# Editing an antibody Fv against a general stress protein

The target was a general stress protein 17M-like domain-containing protein from Planococcaceae, possibly represented here by a single domain. Its site combined helices and loops rich in charged residues.

Target sequence: MENRYYRTFDNEQDLQTEMDRLRAEGYTDEDMYLMSKRDDRMSIYRGHNEHEGHEKEGLWEKFKEFVTGDDTDEHFNRMSFEESERKQYYDDVNNGKHLLYADREFGRRPY

Starting Fv: VH: QVQLQQPGAELVKPGASVKLSCKASGYTFTKHLMHWVKQRPGRGLEWIGRIYPKYDIIAYNEKFKSKATLQVDKPSSTAYMQLSSLTSEDSAVYYCARGNGSYGISIAYWGQGTTLTVSS VL: QAVVTQESALTTSPGETVTLTCRSSTGAVTDGHYANWVQEKPDHLFTGLIGGTSYRFPGVPARFSGSLIGDKAALTITGGQTEDEAIYFCALFYGKDIVFGGGTKLTVL

A model of the two together, with the target as the first chain:
């Protein structure tokens, strides 16, 4: 239950607020993934840990590209969604929303 | 330089309440979790709870949920823990400890601890 | 209620490598437990060493490293020094709660 979180956002500031709340729940930045369609290309970005005193303010500065293009669907399909919801989340991202996905175990699962 | 300043000792009577303080400096107070930890001889360390100062998001160890109340004062960069209905079981050293925000649950920088004595 | 178990005491010598372990009663320790290692020196001087299994906090000497070994979290001190004589606690995260181990007293002779 507390091992995963997923929601889509229209607003980057609301997404950053939720990222802060996930930190308060104990998620590392590296547990967090952002899925977005940018320049007509679907990509997944992974959070990266910030060094003390070098914290970034912008959403996209907190994430690094993880997978893009052809590999994106494979990784999305490995995310732990309620299956009745999976298509809607994909469609939301394809329509310009940002998916925030946090999972304490996702990065450790074998492909 | 991250520093967490705690009073060295508090002496209180059974049945009373006490509010222990932890003054933080050397970092942006609202960006990091603050934990509270109890240490008794023979009982090891017990995690009491944590607070995220930016939004006052609190999690408690269930054992301490009716005993401890966590608060912050953002302008003074000070975290507080109030302990209520004190008994001799509450005599211990209490630490505040700061996490590192990107590294999830972490317990990186510790205060020197406050020795609480509940005198019956 | 999860129980976190550590060796109660270990002895080493200056220059030697020693490994402390941290076991969970619930099963294998994983990166999702975010294992932390904390050093206690007299009098109640606590210093965080490692978080998130293997991340060494700023200022912590490089001889301290964290890892998972088998089903346990581990703290390895490579080339131990006399000032490393201390009590070492691990702490594991269980979704909300954090549980400390009983601590390992490391003696350096």
């Amino acid at each position: 239950m507390e091992n995963r979180y997923y929601r889509t956002f229209d607003n980057e500031q609301d997404l950053q607020t939720e990222m802060d709340r996930l930190r308060a729940e104990g998620y590392t930045d590296e547990d967090m993934y952002l899925m977005s369609k940018r320049d007509d290309r679907m990509s997944i970005y992974r959070g990266h840990n910030e060094h003390e005193g070098h914290e970034k303010e912008g959403l996209w500065e907190k994430f690094k590209e993880f997978v893009t293009g052809d590999d994106t669907d494979e990784h999305f399909n490995r995310m732990s969604f309620e299956e009745s919801e999976r298509k809607q989340y994909y469609d939301d991202v394809n329509n310009g929303k940002h998916l925030l996905y946090a999972d304490r175990e996702f990065g450790r699962r074998p492909y | 330089q991250v520093q967490l300043q705690q009073p060295g000792a508090e002496l209180v009577k059974p049945g009373a309440s006490v509010k222990l303080s932890c003054k933080a400096s050397g970092y942006t107070f609202t960006k990091h979790l603050m934990h509270w930890v109890k240490q008794r001889p023979g009982r090891g360390l017990e995690w009491i709870g944590r607070i995220y100062p930016k939004y006052d998001i609190i999690a408690y160890n269930e054992k301490f949920k009716s005993k401890a109340t966590l608060q912050v004062d953002k302008p003074s960069s000070t975290a507080y823990m109030q302990l209520s209905s004190l008994t001799s079981e509450d005599s211990a050293v209490y630490y505040c400890a700061r996490g590192n925000g990107s590294y999830g649950i972490s317990i990186a920088y510790w205060g020197q601890g406050t020795t609480l004595t509940v005198s019956s | 209620q999860a129980v976190v178990t550590q060796e109660s005491a270990l002895t080493t010598s200056p220059g030697e490598t020693v490994t402390l372990t941290c076991r969970s009663s619930t099963g294998a320790v994983t990166d999702g437990h975010y294992a932390n290692w904390v050093q206690e020196k007299p009098d109640h001087l606590f210093t965080g060493l490692i978080g998130g299994t293997s991340y060494r906090f700023p200022g912590v000497p490089a001889r301290f490293s964290g890892s998972l070994i088998g089903d346990k979290a581990a703290l390895t001190i490579t080339g131990g020094q006399t000032e490393d004589e201390a009590i070492y606690f691990c702490a594991l995260f269980y979704g909300k709660d954090i549980v400390f181990g009983g601590g390992t007293k490391l003696t350096v002779l």

Every statement about structure or binding here rests on computation rather than experiment. Residues are numbered sequentially along each chain, not by an antibody scheme.

In the starting model, heavy CDR-H2 lay against the target helix carrying D20, R21 and A24, while CDR-H3 reached target G26, D29, N49 and E52. The light chain met target T28, D31, R104 and R108. Each design was built on and compared with the reference, meaning the best design so far.

## 1. Heavy Y103R and light K96R

Heavy Y103 in CDR-H3 rested against target N49, while light K96 in CDR-L3 had no stable partner. One would expect the edited variant to bind about as tightly as the reference, and neither edit was kept.

Heavy R103 met target R23 and hydrogen-bonded to N49, and light R96 bonded to the backbone of target E25. The pose shifted, however, and the salt bridge between heavy R98 and target E52 disappeared. Gains and losses may have cancelled.

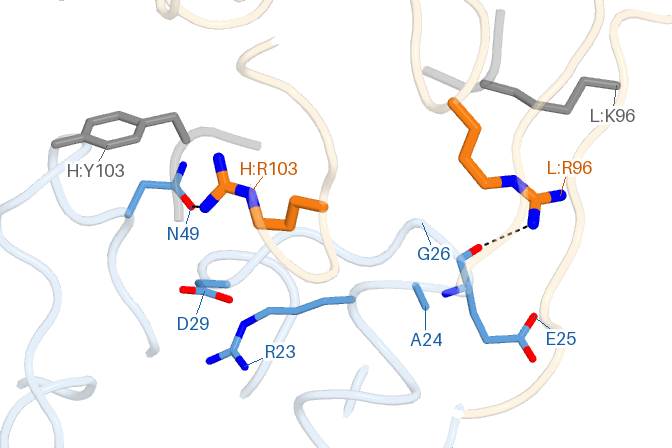
Heavy Y103R and light K96R near target R23, E25, G26 and N49, with the old binder overlaid on the new pose (old side chains gray, new orange, target blue). Only one of the repeated predictions is pictured each time, with dashes for its possible hydrogen bonds; the text follows the consensus of the predictions, so the two can differ.

## 2. Heavy G104S

Heavy G104 in CDR-H3 grazed target G26, Y27 and T28. Checked in silico, serine looked like a downgrade and was dropped.

No reliable pose emerged. A polar hydroxyl may have suited this spot poorly, or serine may have favored a different loop shape.

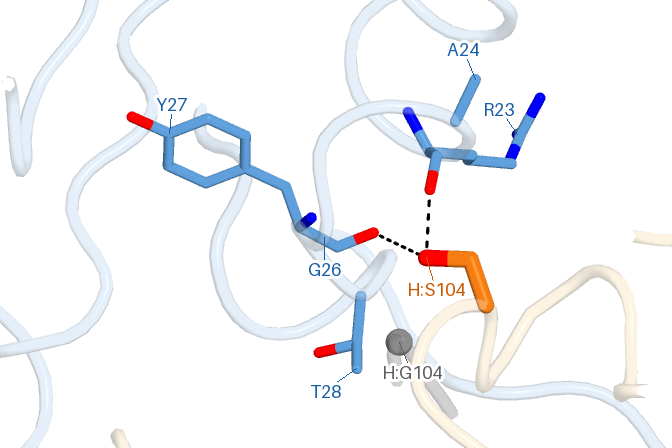
Heavy G104S beside target G26, Y27 and T28.

## 3. Heavy G104K and I105L

These edits replaced the same glycine and its neighbor, heavy I105, which lay against target G26. The variant was predicted to underperform the reference by a wide margin and was discarded.

Its placement was uncertain. A long, charged lysine may have been hard to accommodate, although its effect could not be separated from that of leucine.

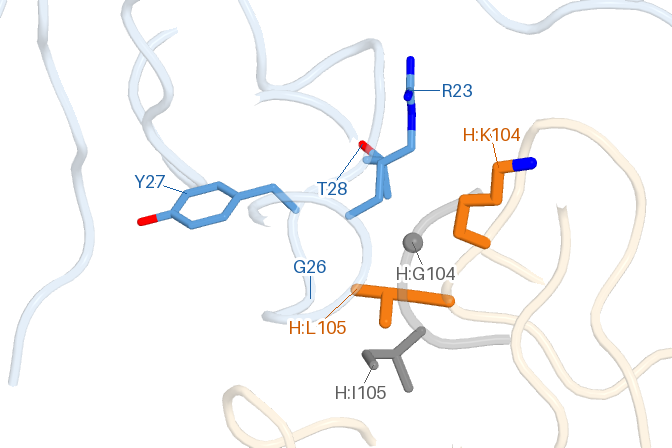
Heavy G104K and I105L near target R23, G26, Y27 and T28.

## 4. Light T30R

Light T30 in CDR-L1 made no lasting target contact. All told, the arginine variant was predicted to bind more weakly, so threonine stayed.

Without a dependable pose, repulsion from nearby target R108 was only a possible explanation.

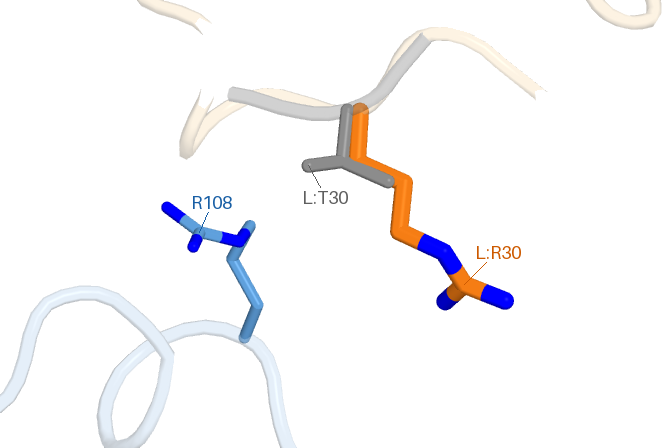
Light T30R overlaid on the reference pose near target R108.

## 5. Heavy Y103L and light Y34F

Heavy Y103 touched target N49, while light Y34 in CDR-L1 lay against target T28 and hydrogen-bonded to target D31. One would expect this variant to bind more weakly than the reference, and both tyrosines were retained.

The new contacts could not be assigned. Phenylalanine lacks the hydroxyl needed for that hydrogen bond, but losing the heavy-chain ring could also have mattered.

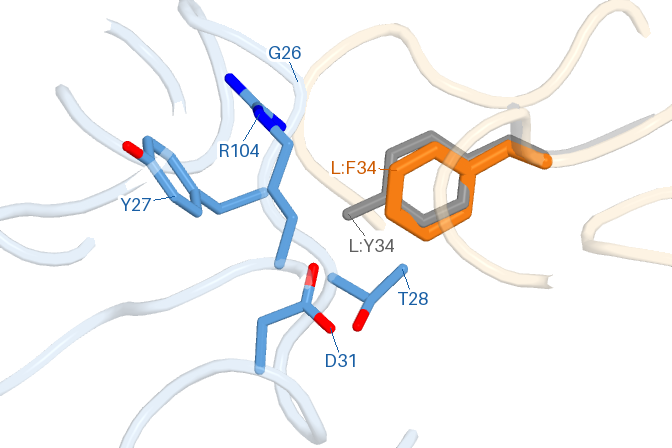
Light Y34F overlaid on the reference pose near target T28, D31 and R104.

## 6. Heavy L33Y and light F93I

Heavy L33 in CDR-H1 contacted target A24, and light F93 in CDR-L3 leaned against target R104. In silico, the pair looked like a severe downgrade and was set aside.

The complex had no trustworthy arrangement. Tyrosine may have crowded the target helix, though neither edit was tested alone.

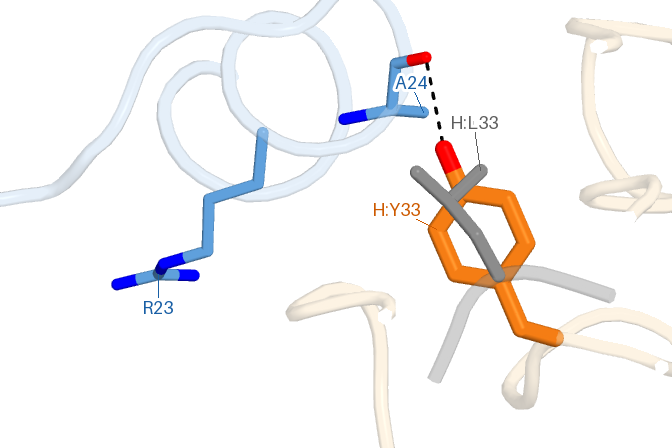
Heavy L33Y beside target R23 and A24.

## 7. Heavy Y55I and light F93V

Heavy Y55 in CDR-H2 touched and hydrogen-bonded to target D20, while light F93 met target R104. The edited binder roughly matched the reference in predicted binding and was not adopted.

Heavy I55 nestled against target D20 and R21, heavy K54 added packing against D20, and light V93 had no steady partner. The extra packing may have offset the lost interactions.

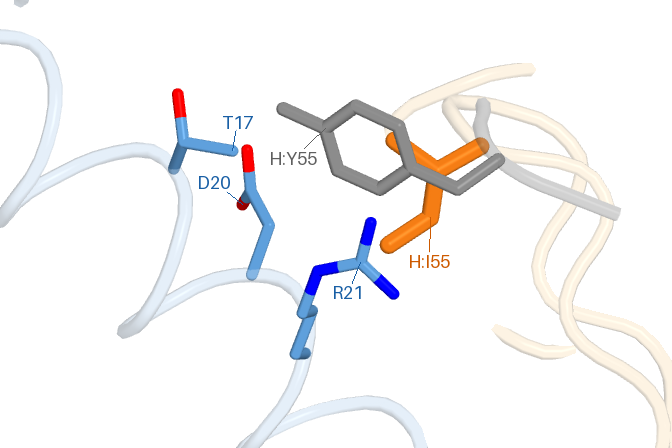
Heavy Y55I near target T17, D20 and R21.

## 8. Heavy R98Y

Heavy R98, at the base of CDR-H3, formed a salt bridge with target E52. Overall, the tyrosine variant was computed to bind more weakly, and arginine remained.

No pose was convincing, but a neutral ring cannot replace a charge pair, which probably contributed to the decline.

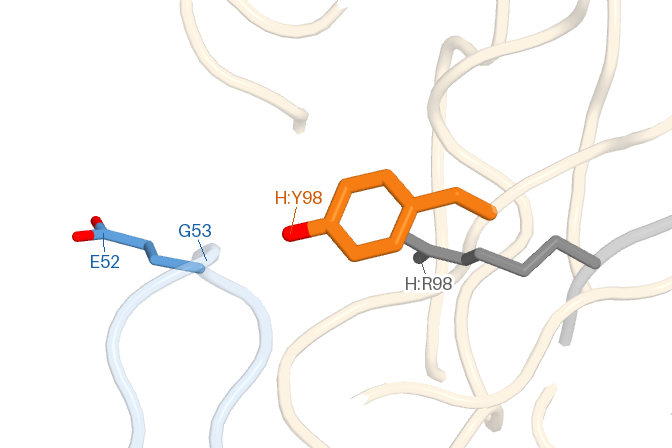
Heavy R98Y near target E52 and G53.

## 9. Heavy Y52R

Heavy Y52 in CDR-H2 lay across target D20 and A24. One would expect the arginine variant to bind far more weakly than the reference, so it was rejected.

Its contacts were unresolved. Although arginine might seem a natural partner for aspartate, a flat ring probably covered this helix surface better than a flexible, charged chain.

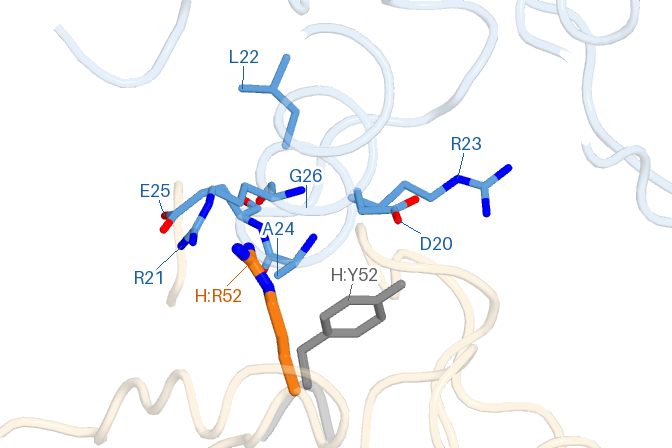
Heavy Y52R overlaid on the reference pose near target D20, R21 and A24.

## 10. Heavy Y27E

Heavy Y27 in CDR-H1 only brushed target E52. Evaluated computationally, glutamate looked like a major downgrade and was not kept.

The Fv could not be placed reliably. The edit may have introduced repulsion with target E52 or removed a ring that supported CDR-H1 itself.

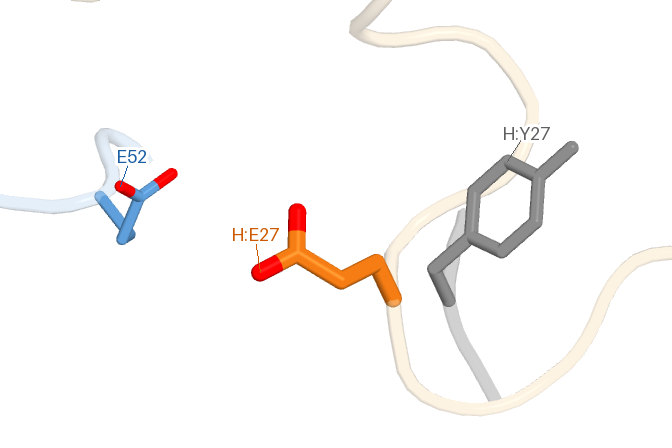
Heavy Y27E near target E52.

## 11. Light D31Y

Light D31 in CDR-L1 sat against target R108. The tyrosine variant was predicted to outbind the reference and took its place.

Light Y31 kept that contact, the backbone of light G32 gained a hydrogen bond to target E105, and light Y34 reached target G26. The ring plausibly offered arginine a broader surface, while removing a negative charge may have eased the approach to target E105.

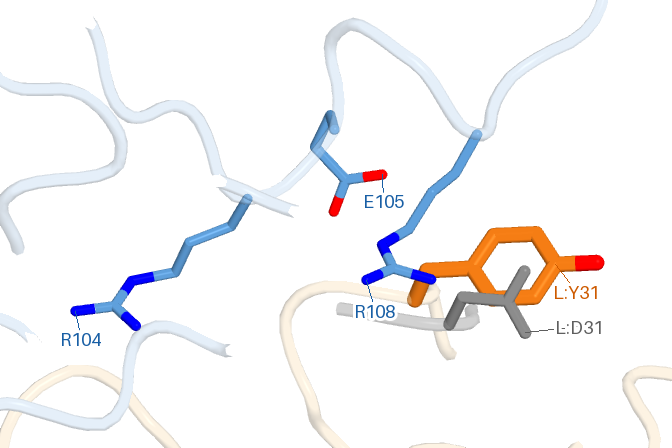
Light D31Y with target R104, E105 and R108.

## 12. Light K96R

Light K96, still without a consistent target contact, was now edited alone. All told, the variant was predicted to bind far more weakly, and lysine stayed.

No credible pose explained the drop. Design 1 had tolerated this edit alongside heavy Y103R and without light D31Y, suggesting that its effect depended on context.

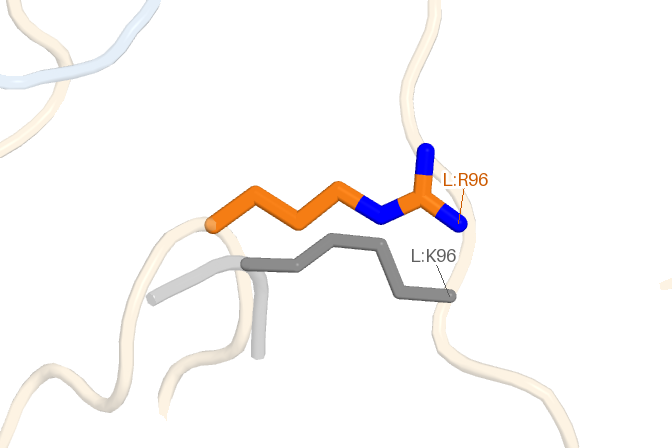
Light K96R overlaid on the reference pose, with no target residue close enough to draw.

## 13. Heavy G104P and I105V

Heavy G104 skimmed target G26, Y27 and T28, and heavy I105 contacted G26. One would expect this variant to bind more tightly, and it became the reference.

Heavy P104 fitted against target R23, G26, Y27 and T28, while heavy V105 preserved the G26 contact. Heavy Y103 gained contact with target T28 and a hydrogen bond to E30. Unlike serine or lysine, proline may have supplied compact nonpolar packing while stiffening the loop, but the credit belonged to the pair.

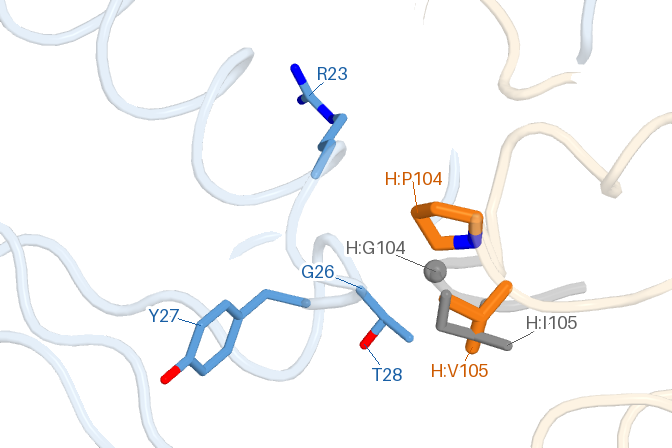
Heavy G104P and I105V with target R23, G26, Y27 and T28.

## 14. Heavy A108D

Heavy A108 in CDR-H3 had no persistent contact with the target. Checked in silico, aspartate looked like an upgrade and was carried forward.

Heavy D108 lay near the like-charged target E52, so its own interaction did not explain the gain. The heavy S102 backbone gained a hydrogen bond to target T28, and heavy Y55 regained one to D20. Meanwhile, heavy Y103 lost its bond to target E30, and heavy P104 its packing against Y27. An indirect adjustment of the loop was one possible cause.

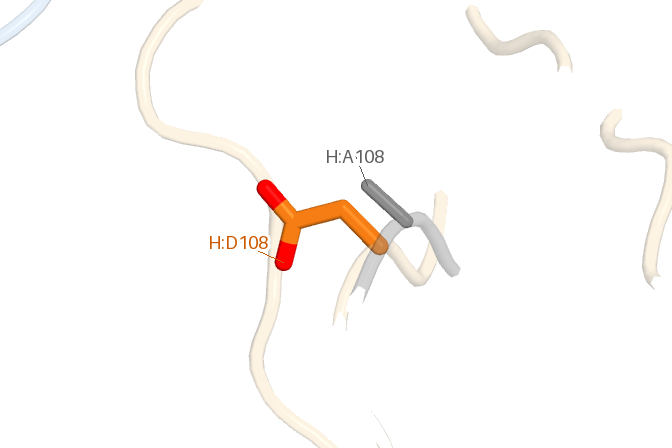
Heavy A108D, with no target residue near enough to draw.

## 15. Heavy H32V and light G95L

Heavy H32 in CDR-H1 lightly touched target E52, and light G95 in CDR-L3 grazed target M1, E25 and R104. The edited binder was predicted to fall far short of the reference and was discarded.

Heavy V32 remained marginal, and light L95 met target M1. Heavy Y52 lost contact with target D20, while heavy S102 lost both T28 and N49. These central losses probably outweighed the peripheral gains, though neither edit could be singled out.

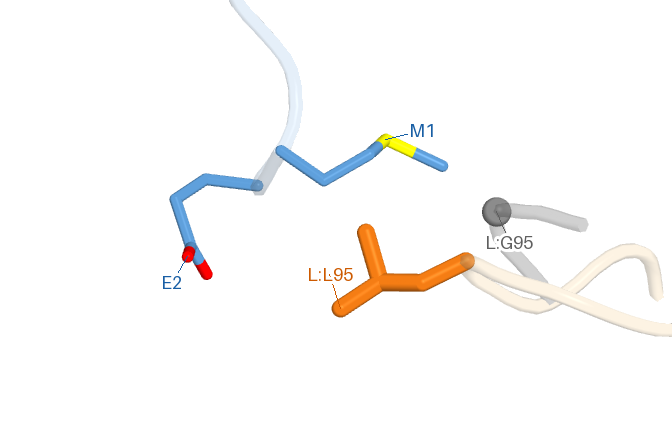
Light G95L near target M1 and E2.

## 16. Heavy S102P

Heavy S102 in CDR-H3 touched target N49 and hydrogen-bonded through its backbone to target T28. Overall, the proline variant was computed to bind far more weakly, and serine was retained.

The modelled pose was unreliable. Proline lacks an amide hydrogen and restricts backbone angles, so it may have disrupted the bond to target T28.

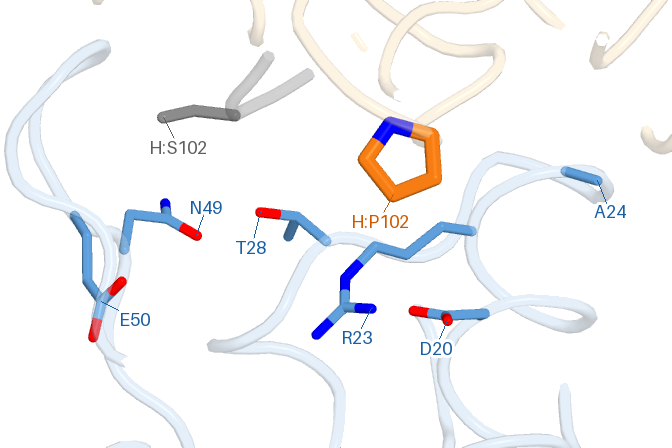
Heavy S102P overlaid on the reference pose near target T28, N49 and E50.

## The resulting Fv and its lessons

Design 14 was the best overall, with far stronger predicted binding than the start and a confidently modelled interface. It carried light D31Y and heavy G104P, I105V and A108D.

Final Fv: VH: QVQLQQPGAELVKPGASVKLSCKASGYTFTKHLMHWVKQRPGRGLEWIGRIYPKYDIIAYNEKFKSKATLQVDKPSSTAYMQLSSLTSEDSAVYYCARGNGSYPVSIDYWGQGTTLTVSS VL: QAVVTQESALTTSPGETVTLTCRSSTGAVTYGHYANWVQEKPDHLFTGLIGGTSYRFPGVPARFSGSLIGDKAALTITGGQTEDEAIYFCALFYGKDIVFGGGTKLTVL

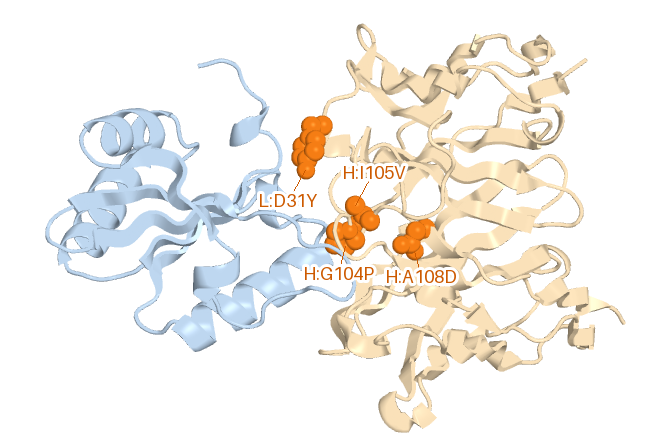
The final complex, with the target pale blue, the binder pale orange and the edited side chains as orange spheres.

Along the target helix at D20 to A24, the predictions favored keeping aromatic heavy Y52 and aliphatic heavy L33 and I57, supported by a hydrogen bond from heavy R50 and a salt bridge from heavy K54. Heavy Y55 and light F93 appeared more tolerant, together accepting smaller nonpolar residues.

In heavy CDR-H3, they favored positive R98 opposite target E52, S102 with its backbone free to bond to target T28, and the compact P104 and V105 pair against target R23 and G26. Heavy D108 was preferred for unclear reasons. On the light chain, the preferred arrangement placed aromatic Y31 against target R108 and retained the Y34 hydroxyl for target D31.

The predictions argued against arginine at heavy 52, light 30 or, on its own, light 96, and against glutamate at heavy 27, tyrosine at heavy 98, proline at heavy 102 and serine at heavy 104. Lysine at heavy 104 and added bulk at heavy 33 or light 95 were also suspect, although each was tested only in a pair.